A binder for this site has to grip a surface crowded with aspartate and glutamate, whose charged side chains are costly to take out of water unless something else pairs with them. The target was a heavy-metal-associated domain-containing protein from Halobacteria, possibly just one domain of it, and the binder was a nanobody. All structures and binding outcomes here were predicted by computer, and none was measured.

Target sequence: MERQTITVEDMNCTGCEQTVTKALTNIEGVRRADADHETDEVEVVVSDDTDEETLATAIYDAGFDLPA

Starting nanobody: QVQLVESGGGSVQAGGSLRLSCAASGQIDSIHWVGWFRQAPGKEREGVAALSWRYRITYYADSVKGRFTVSLDNAKNTVYLQMNSLKPEDTALYYCAAKVSSRLNVSTPEKYDYWGQGTQVTVSA

The predicted pose of the binder on its target:
């Protein structure tokens, strides 16, 4: 398990935090996700076999963007 | 093939700052992760920080979180490690490495495909 930090654009409220957290914790291999809309960051505890694309896709499917 | 060249190492007093650079050239489109590793005398090489080239996802070892920041200048194909609040225990040879796999096993040196030569960081009490 590794702890990763993801910058997620346009999280503006606690409701956005919950949406992002739910999307990430639905991924097999994600044990925990903590979103903070004030810093635009999500901290995830995830298996080291997980592909970074899986995290990114979940963020996009939830309606948010990652920095370019 | 990918080439990595580190720079920015040196000597500094405790509490000081240094910025390491890792310039990448060659087949850089194959890179998914760049990691910073360090090795102190008599110790094994350990993961310090890593950055996803495409998504800017980051990893920090607990011992450096809050003090070190990894970043990418995409125009220069250069990854930086900003090291603040340096301590004597940060003294080590620092390496950058590139990983062509997109998996999140970013703190494991054996998973990295290309390595720089290393740059020495020495922190005096």
């Amino acid at each position: 398990m590794e702890r990763q930090t993801i910058t997620v654009e346009d999280m503006n409220c606690t409701g956005c935090e919950q949406t992002v957290t739910k999307a990430l914790t639905n991924i097999e291999g994600v044990r925990r996700a903590d979103a903070d809309h004030e810093t635009d960051e999500v901290e995830v505890v995830v298996s080291d076999d997980t592909d970074e694309e899986t995290l990114a896709t979940a963020i996009y499917d939830a309606g948010f963007d990652l920095p370019a | 093939q990918v080439q990595l060249v580190e720079s920015g190492g040196g000597s500094v007093q405790a509490g000081g700052s240094l910025r390491l650079s890792c310039a990448a050239s060659g087949q850089i489109d194959s890179i998914h992760w760049v990691g910073w590793f360090r090795q102190a005398p008599g110790k094994e090489r350990e993961g310090v920080a890593a950055l996803s080239w495409r998504y800017r996802i980051t990893y920090y070892a607990d011992s450096v979180k809050g003090r070190f920041t990894v970043s990418l200048d995409n125009a220069k194909n250069t990854v930086y490690l900003q090291m603040n609040s340096l301590k004597p225990e940060d003294t080590a040879l620092y390496y950058c490495a590139a990983k062509v796999s997109s998996r999140l096993n970013v703190s494991t040196p054996e998973k990295y495909d290309y390595w720089g030569q290393g740059t020495q960081v020495t922190v005096s009490a």

Residues are numbered sequentially along each chain, without an antibody numbering scheme. At the start, the binder's His32, Trp33, Ser52, Tyr55 and Ser102 converged on Glu52, in a helix of the target. The binder's CDR2 loop also lay against a target strand, while CDR3 followed the target's Asp48 to Asp51 loop and reached its Glu2. Each step began from the best design so far.

After the first step, R54Y in CDR2 with S102W and N105D in CDR3, the binder was predicted to bind far more loosely, with no reliable pose. Ser102 had hydrogen-bonded to the target's Asp51 and nestled against Glu52, where tryptophan may not have fitted. Arg54 had only grazed the target, and Asn105 had rested on its Asp48.

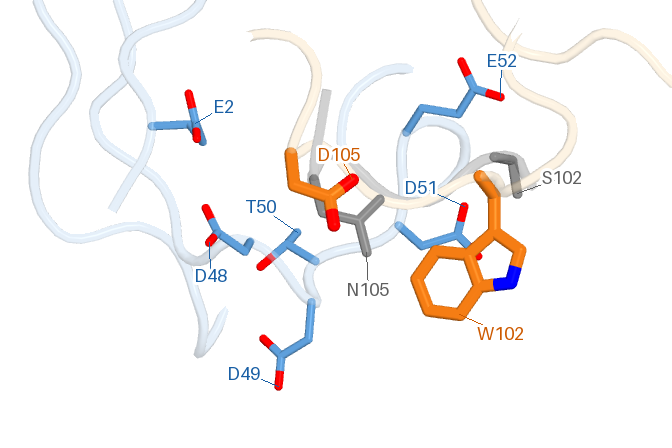
S102W and N105D near the target's Asp48, Asp51 and Glu52, with old side chains gray, new ones orange and target residues blue. Only one of the repeated predictions is pictured each time, with dashes for its possible hydrogen bonds; only those that persist from model to model count as bonds in the text.

The variant with T58H, S102H and S107M was also expected to bind much worse. Thr58 had paired backbones with the target's Thr5, and Ser107 had hydrogen-bonded to its Glu2, which methionine's side chain could not reproduce. Position 102 again received a ring, though the uncertain docking left the culprit unknown.

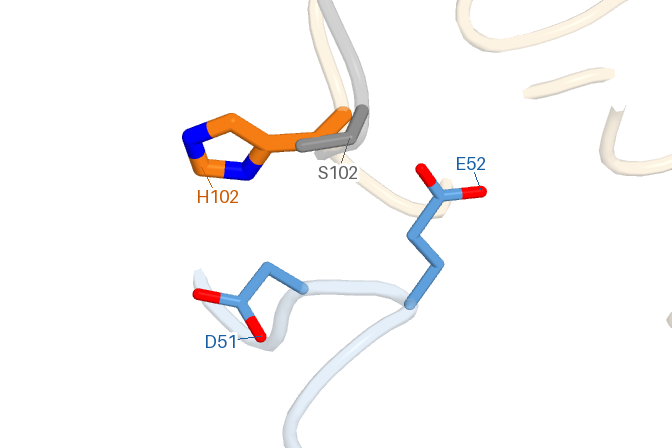
S102H beside the target's Asp51 and Glu52.

After S52A, Y55R and T58S, all in CDR2, the model showed a large loss in affinity and no settled complex. Alanine lacked the hydroxyl that Ser52 had offered the target's Glu52. Tyr55 had covered the target's Glu52, Glu53, Ala56 and Leu66 and hydrogen-bonded to Glu53, and arginine's favorable charge perhaps could not replace that flat ring.

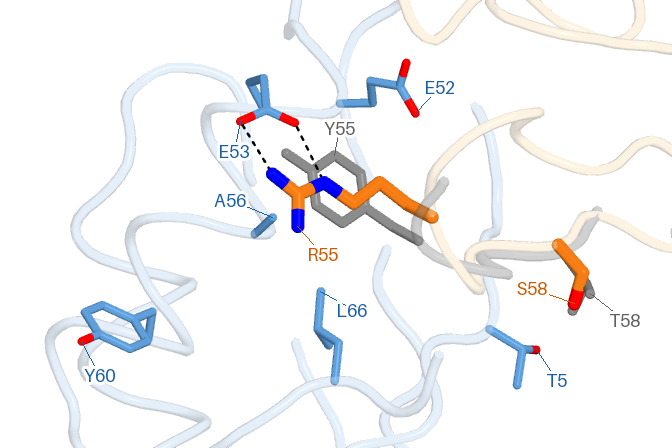
Y55R and T58S with the target's Thr5, Glu52, Glu53 and Leu66.

With S52G, S102N and L104W, the predicted complex weakened sharply, leaving no trustworthy arrangement. Both serines beside the target's Glu52 were gone. Leu104 had sat among the target's Val46, Asp48, Thr50, Glu52 and Leu55, plausibly too confined a space for tryptophan.

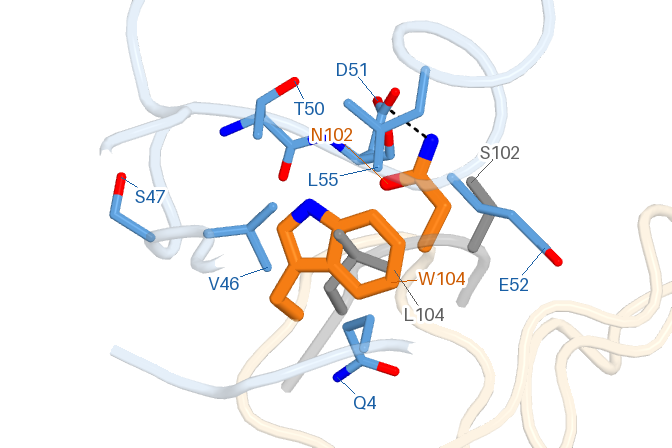
L104W and S102N near the target's Val46, Thr50, Asp51 and Glu52.

As for Y55E with I57L, computed binding suffered badly and the pose became uncertain. Glutamate at 55 would have faced two target glutamates, inviting repulsion. Ile57 had packed against the target's Gln4, Ile6 and Leu55, and leucine's different branching may have altered that fit.

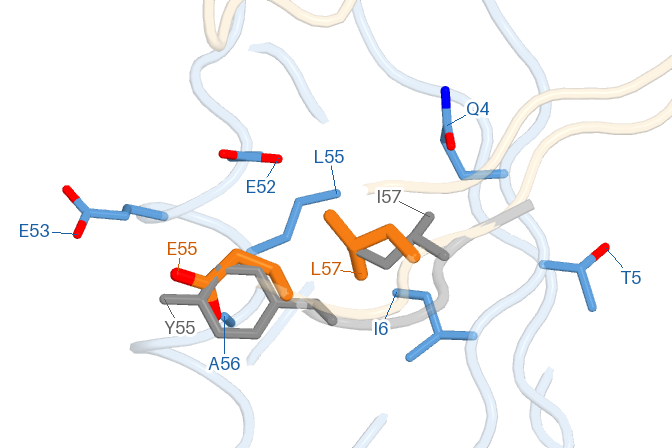
Y55E and I57L with the target's Gln4, Ile6, Glu52 and Glu53.

After Y55K and S107G, the binder was predicted to bind far more loosely, and could not be placed with confidence. Glycine removed a hydroxyl that had met the target's Glu2. Since variants with either charge at 55 had fared badly, the missing ring seemed a better explanation than charge.

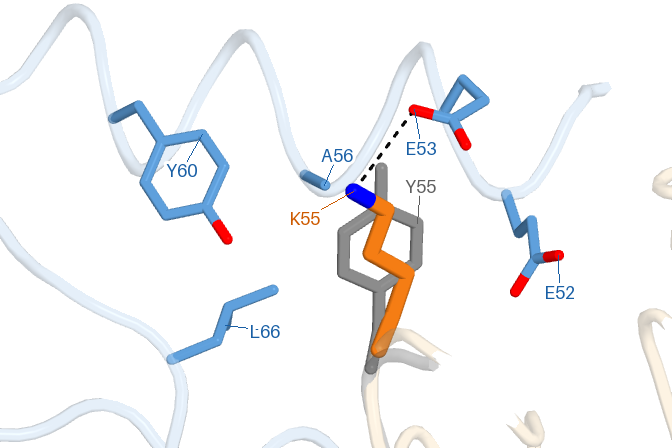
Y55K near the target's Glu52, Glu53, Ala56 and Leu66.

The R54H and Y55P variant was predicted to bind much worse, again without a convincing pose. Arg54 had offered little contact to lose. Proline, however, removed the tyrosine's broad surface and may have distorted the CDR2 backbone.

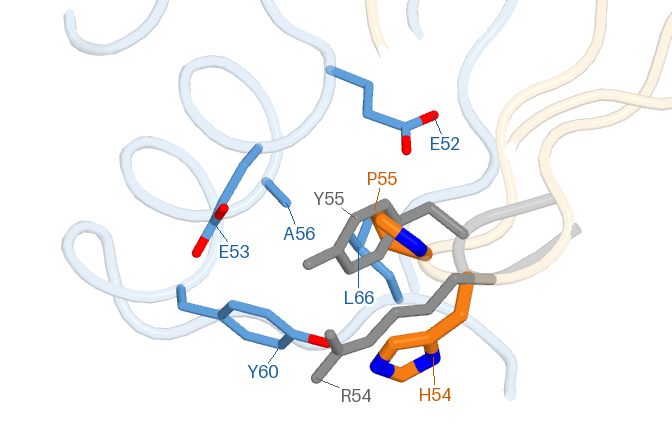
Y55P and R54H near the target's Glu52, Glu53 and Leu66.

After Y55L and R103K, the model showed a clear loss in affinity, although the binder stayed docked. Leucine still packed on the target's Glu52, Ala56 and Leu66 but no longer reached Glu53, and the binder's His32 lost its hydrogen bond to Glu52. Lys103 formed a salt bridge with the target's Asp51, which arginine had only brushed, but this did not compensate. Hydrophobic bulk apparently did part of tyrosine's job. The starting design remained the best design so far.

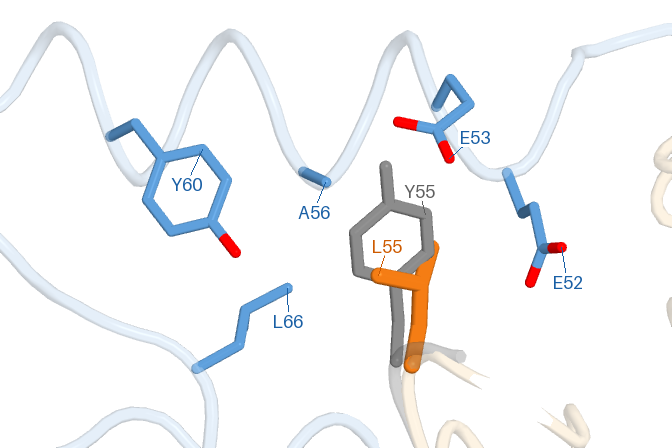
Y55L against the target's Glu52, Ala56 and Leu66.

Owing to L104S and N105D in CDR3, the predicted complex strengthened, and both edits were carried forward. Ser104 gave up much of leucine's packing but kept its backbone pairing with the target's Thr50, adding hydrogen bonds to the Thr50 backbone and, from its own backbone, to Gln4. A small polar residue may have suited this loop better. Asp105 still rested on the target's Asp48 but lost a backbone hydrogen bond, so its contacts did not explain the gain.

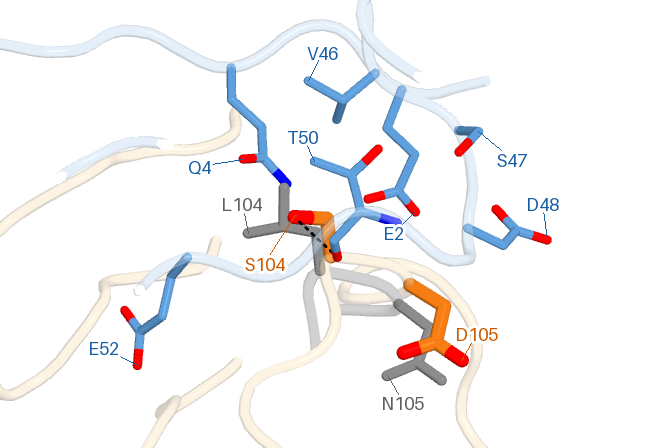
L104S and N105D near the target's Gln4, Asp48 and Thr50.

In the case of Y55S with I57V, predicted binding suffered severely, with no dependable pose. Serine kept a hydroxyl but lacked tyrosine's reach and surface, while valine shortened the side chain lying on the target's Gln4 and Ile6. Both probably left gaps.

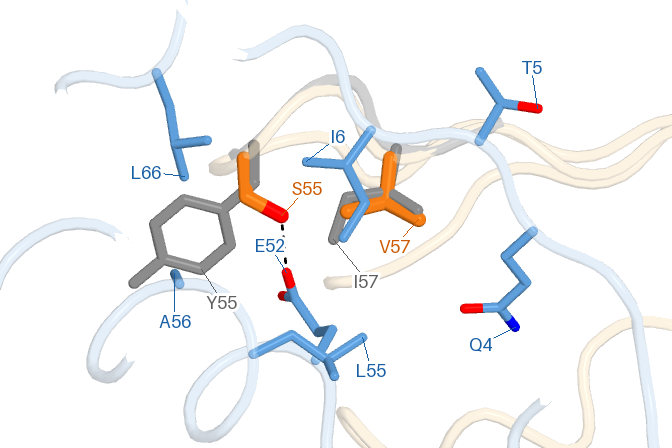
Y55S and I57V with the target's Gln4, Ile6, Glu52 and Leu66.

After V106T and S107R, the binder was predicted to bind tighter, making this the best design so far. Both positions kept their backbone hydrogen bonds to the target's Glu2. Threonine, shaped like valine but bearing a hydroxyl, added a hydrogen bond and packing there. Arginine replaced serine's hydrogen bond with a salt bridge and reached the backbone of the target's Met1. Either edit, or both, could have supplied the gain.

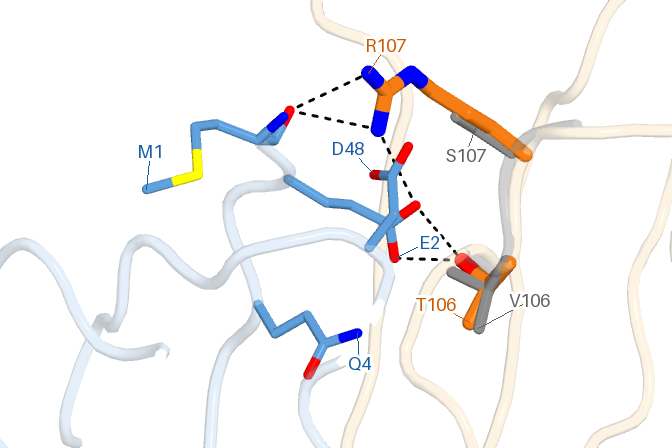
S107R and V106T beside the target's Met1 and Glu2.

The T58I and R107K variant was expected to bind about the same, and was not kept. Ile58 preserved the backbone pairing with the target's Thr5, which needs no particular side chain. Lys107 held the target's Glu2 through its backbone but lost the salt bridge and the Met1 bond, suggesting that these were dispensable, unless isoleucine offset their loss.

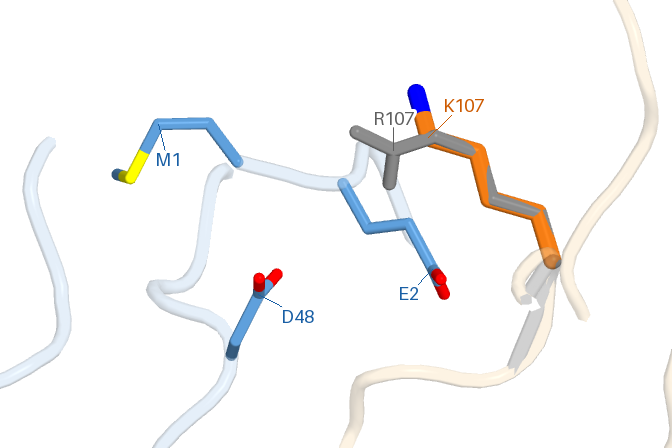
R107K near the target's Met1, Glu2 and Asp48.

After V100L, R103S and K111A in CDR3, the model showed a gain in affinity, and all three were retained. Positions 100 and 111 made no lasting target contact before or after, and Ser103 lay on the target's Asp49 as arginine had. Elsewhere, Ser102 gained packing on the target's Asp51 and a hydrogen bond to Glu53, and Arg107 gained a salt bridge to Asp48. Meanwhile Arg54 and Tyr55 lost their polar bonds to the target's Glu53, and Ser104 its packing on Thr50. The loop may have resettled, since direct contacts did not account for the improvement.

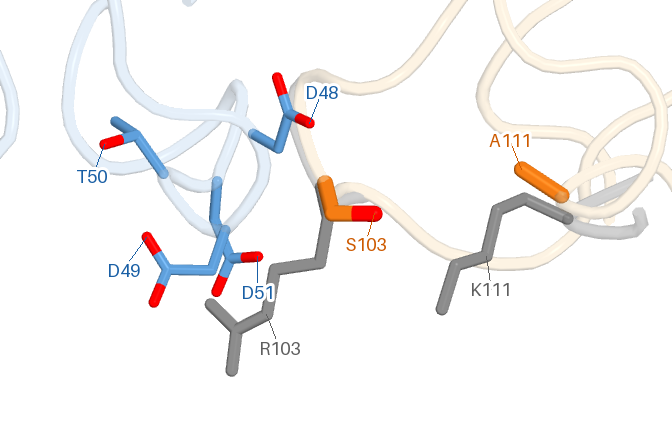
R103S and K111A with the target's Asp48 to Asp51 loop.

With S52R and S103G, the computed complex weakened greatly and lost its defined pose. Arginine might have paired with the target's Glu52, but probably lacked room where serine had bonded. Glycine may also have loosened CDR3 over the target's Asp49.

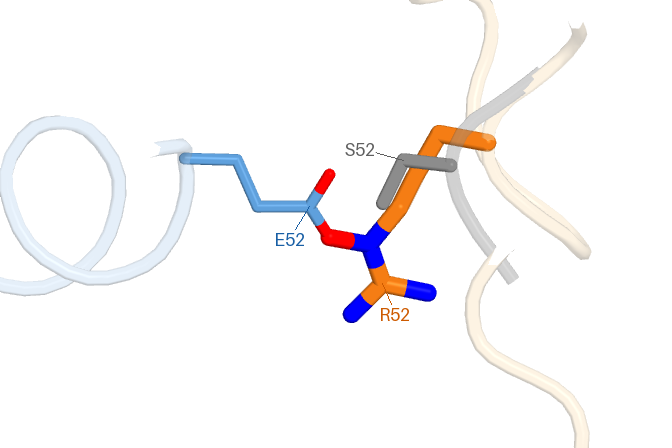
S52R beside the target's Glu52.

Turning to S52P, R54Q and T58L, predicted binding suffered heavily, with no credible docking. Proline could not supply Ser52's hydrogen bond to the target's Glu52, making it the likeliest cause. Arg54 had only skimmed the target's Pro67, and position 58 had already tolerated isoleucine.

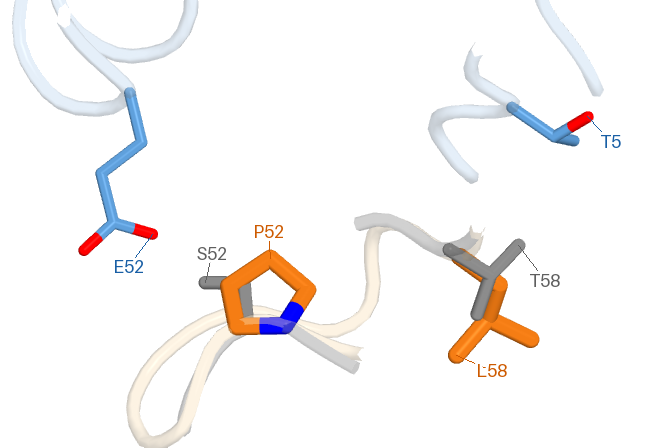
T58L and S52P laid onto the earlier design's pose, near the target's Thr5 and Glu52.

After T106Y and R107W, the binder was expected to bind far more loosely, its placement unresolved. Two large rings displaced the threonine bonded to the target's Glu2 and the arginine bridging Glu2 and Asp48. Crowding was a plausible cause, since smaller or more flexible residues had been tolerated here.

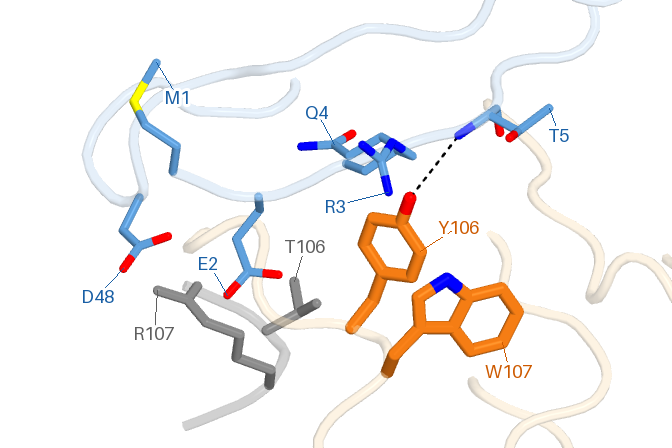
T106Y and R107W near the target's Met1, Glu2 and Asp48.

The best design overall carried V100L, R103S, L104S, N105D, V106T, S107R and K111A, all in CDR3. It had a confidently modelled interface and was predicted to bind far better than the starting nanobody.

Final design: QVQLVESGGGSVQAGGSLRLSCAASGQIDSIHWVGWFRQAPGKEREGVAALSWRYRITYYADSVKGRFTVSLDNAKNTVYLQMNSLKPEDTALYYCAAKLSSSSDTRTPEAYDYWGQGTQVTVSA

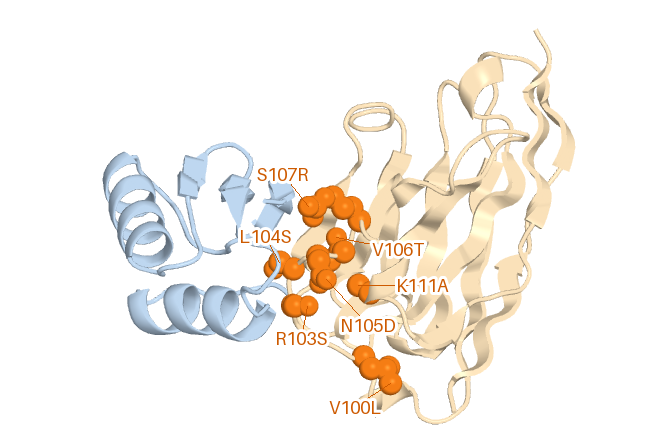
The final complex, with the target pale blue, the binder pale orange and side chains that differ from the start as orange spheres.

For this target, the predictions favor surrounding its Glu52 with the binder's His32, Trp33 and small serines at 52 and 102. They favor tyrosine at 55 over the target's helix and Leu66, isoleucine at 57 against its Gln4 and Ile6, and backbone pairing between position 58 and its Thr5. In CDR3 they favor serines at 103 and 104 along the acidic loop, with Asp105 accepted beside them, then threonine at 106 and arginine or perhaps lysine at 107 facing the target's Glu2.

They argue against replacing Ser52, Tyr55 or Ser102, against large rings at 102, 104, 106 or 107, and against adding positive charge merely because the target is acidic. Every step combined edits, so these preferences remain inferences, but close fit and well-placed hydrogen bonds appeared to matter more than charge alone.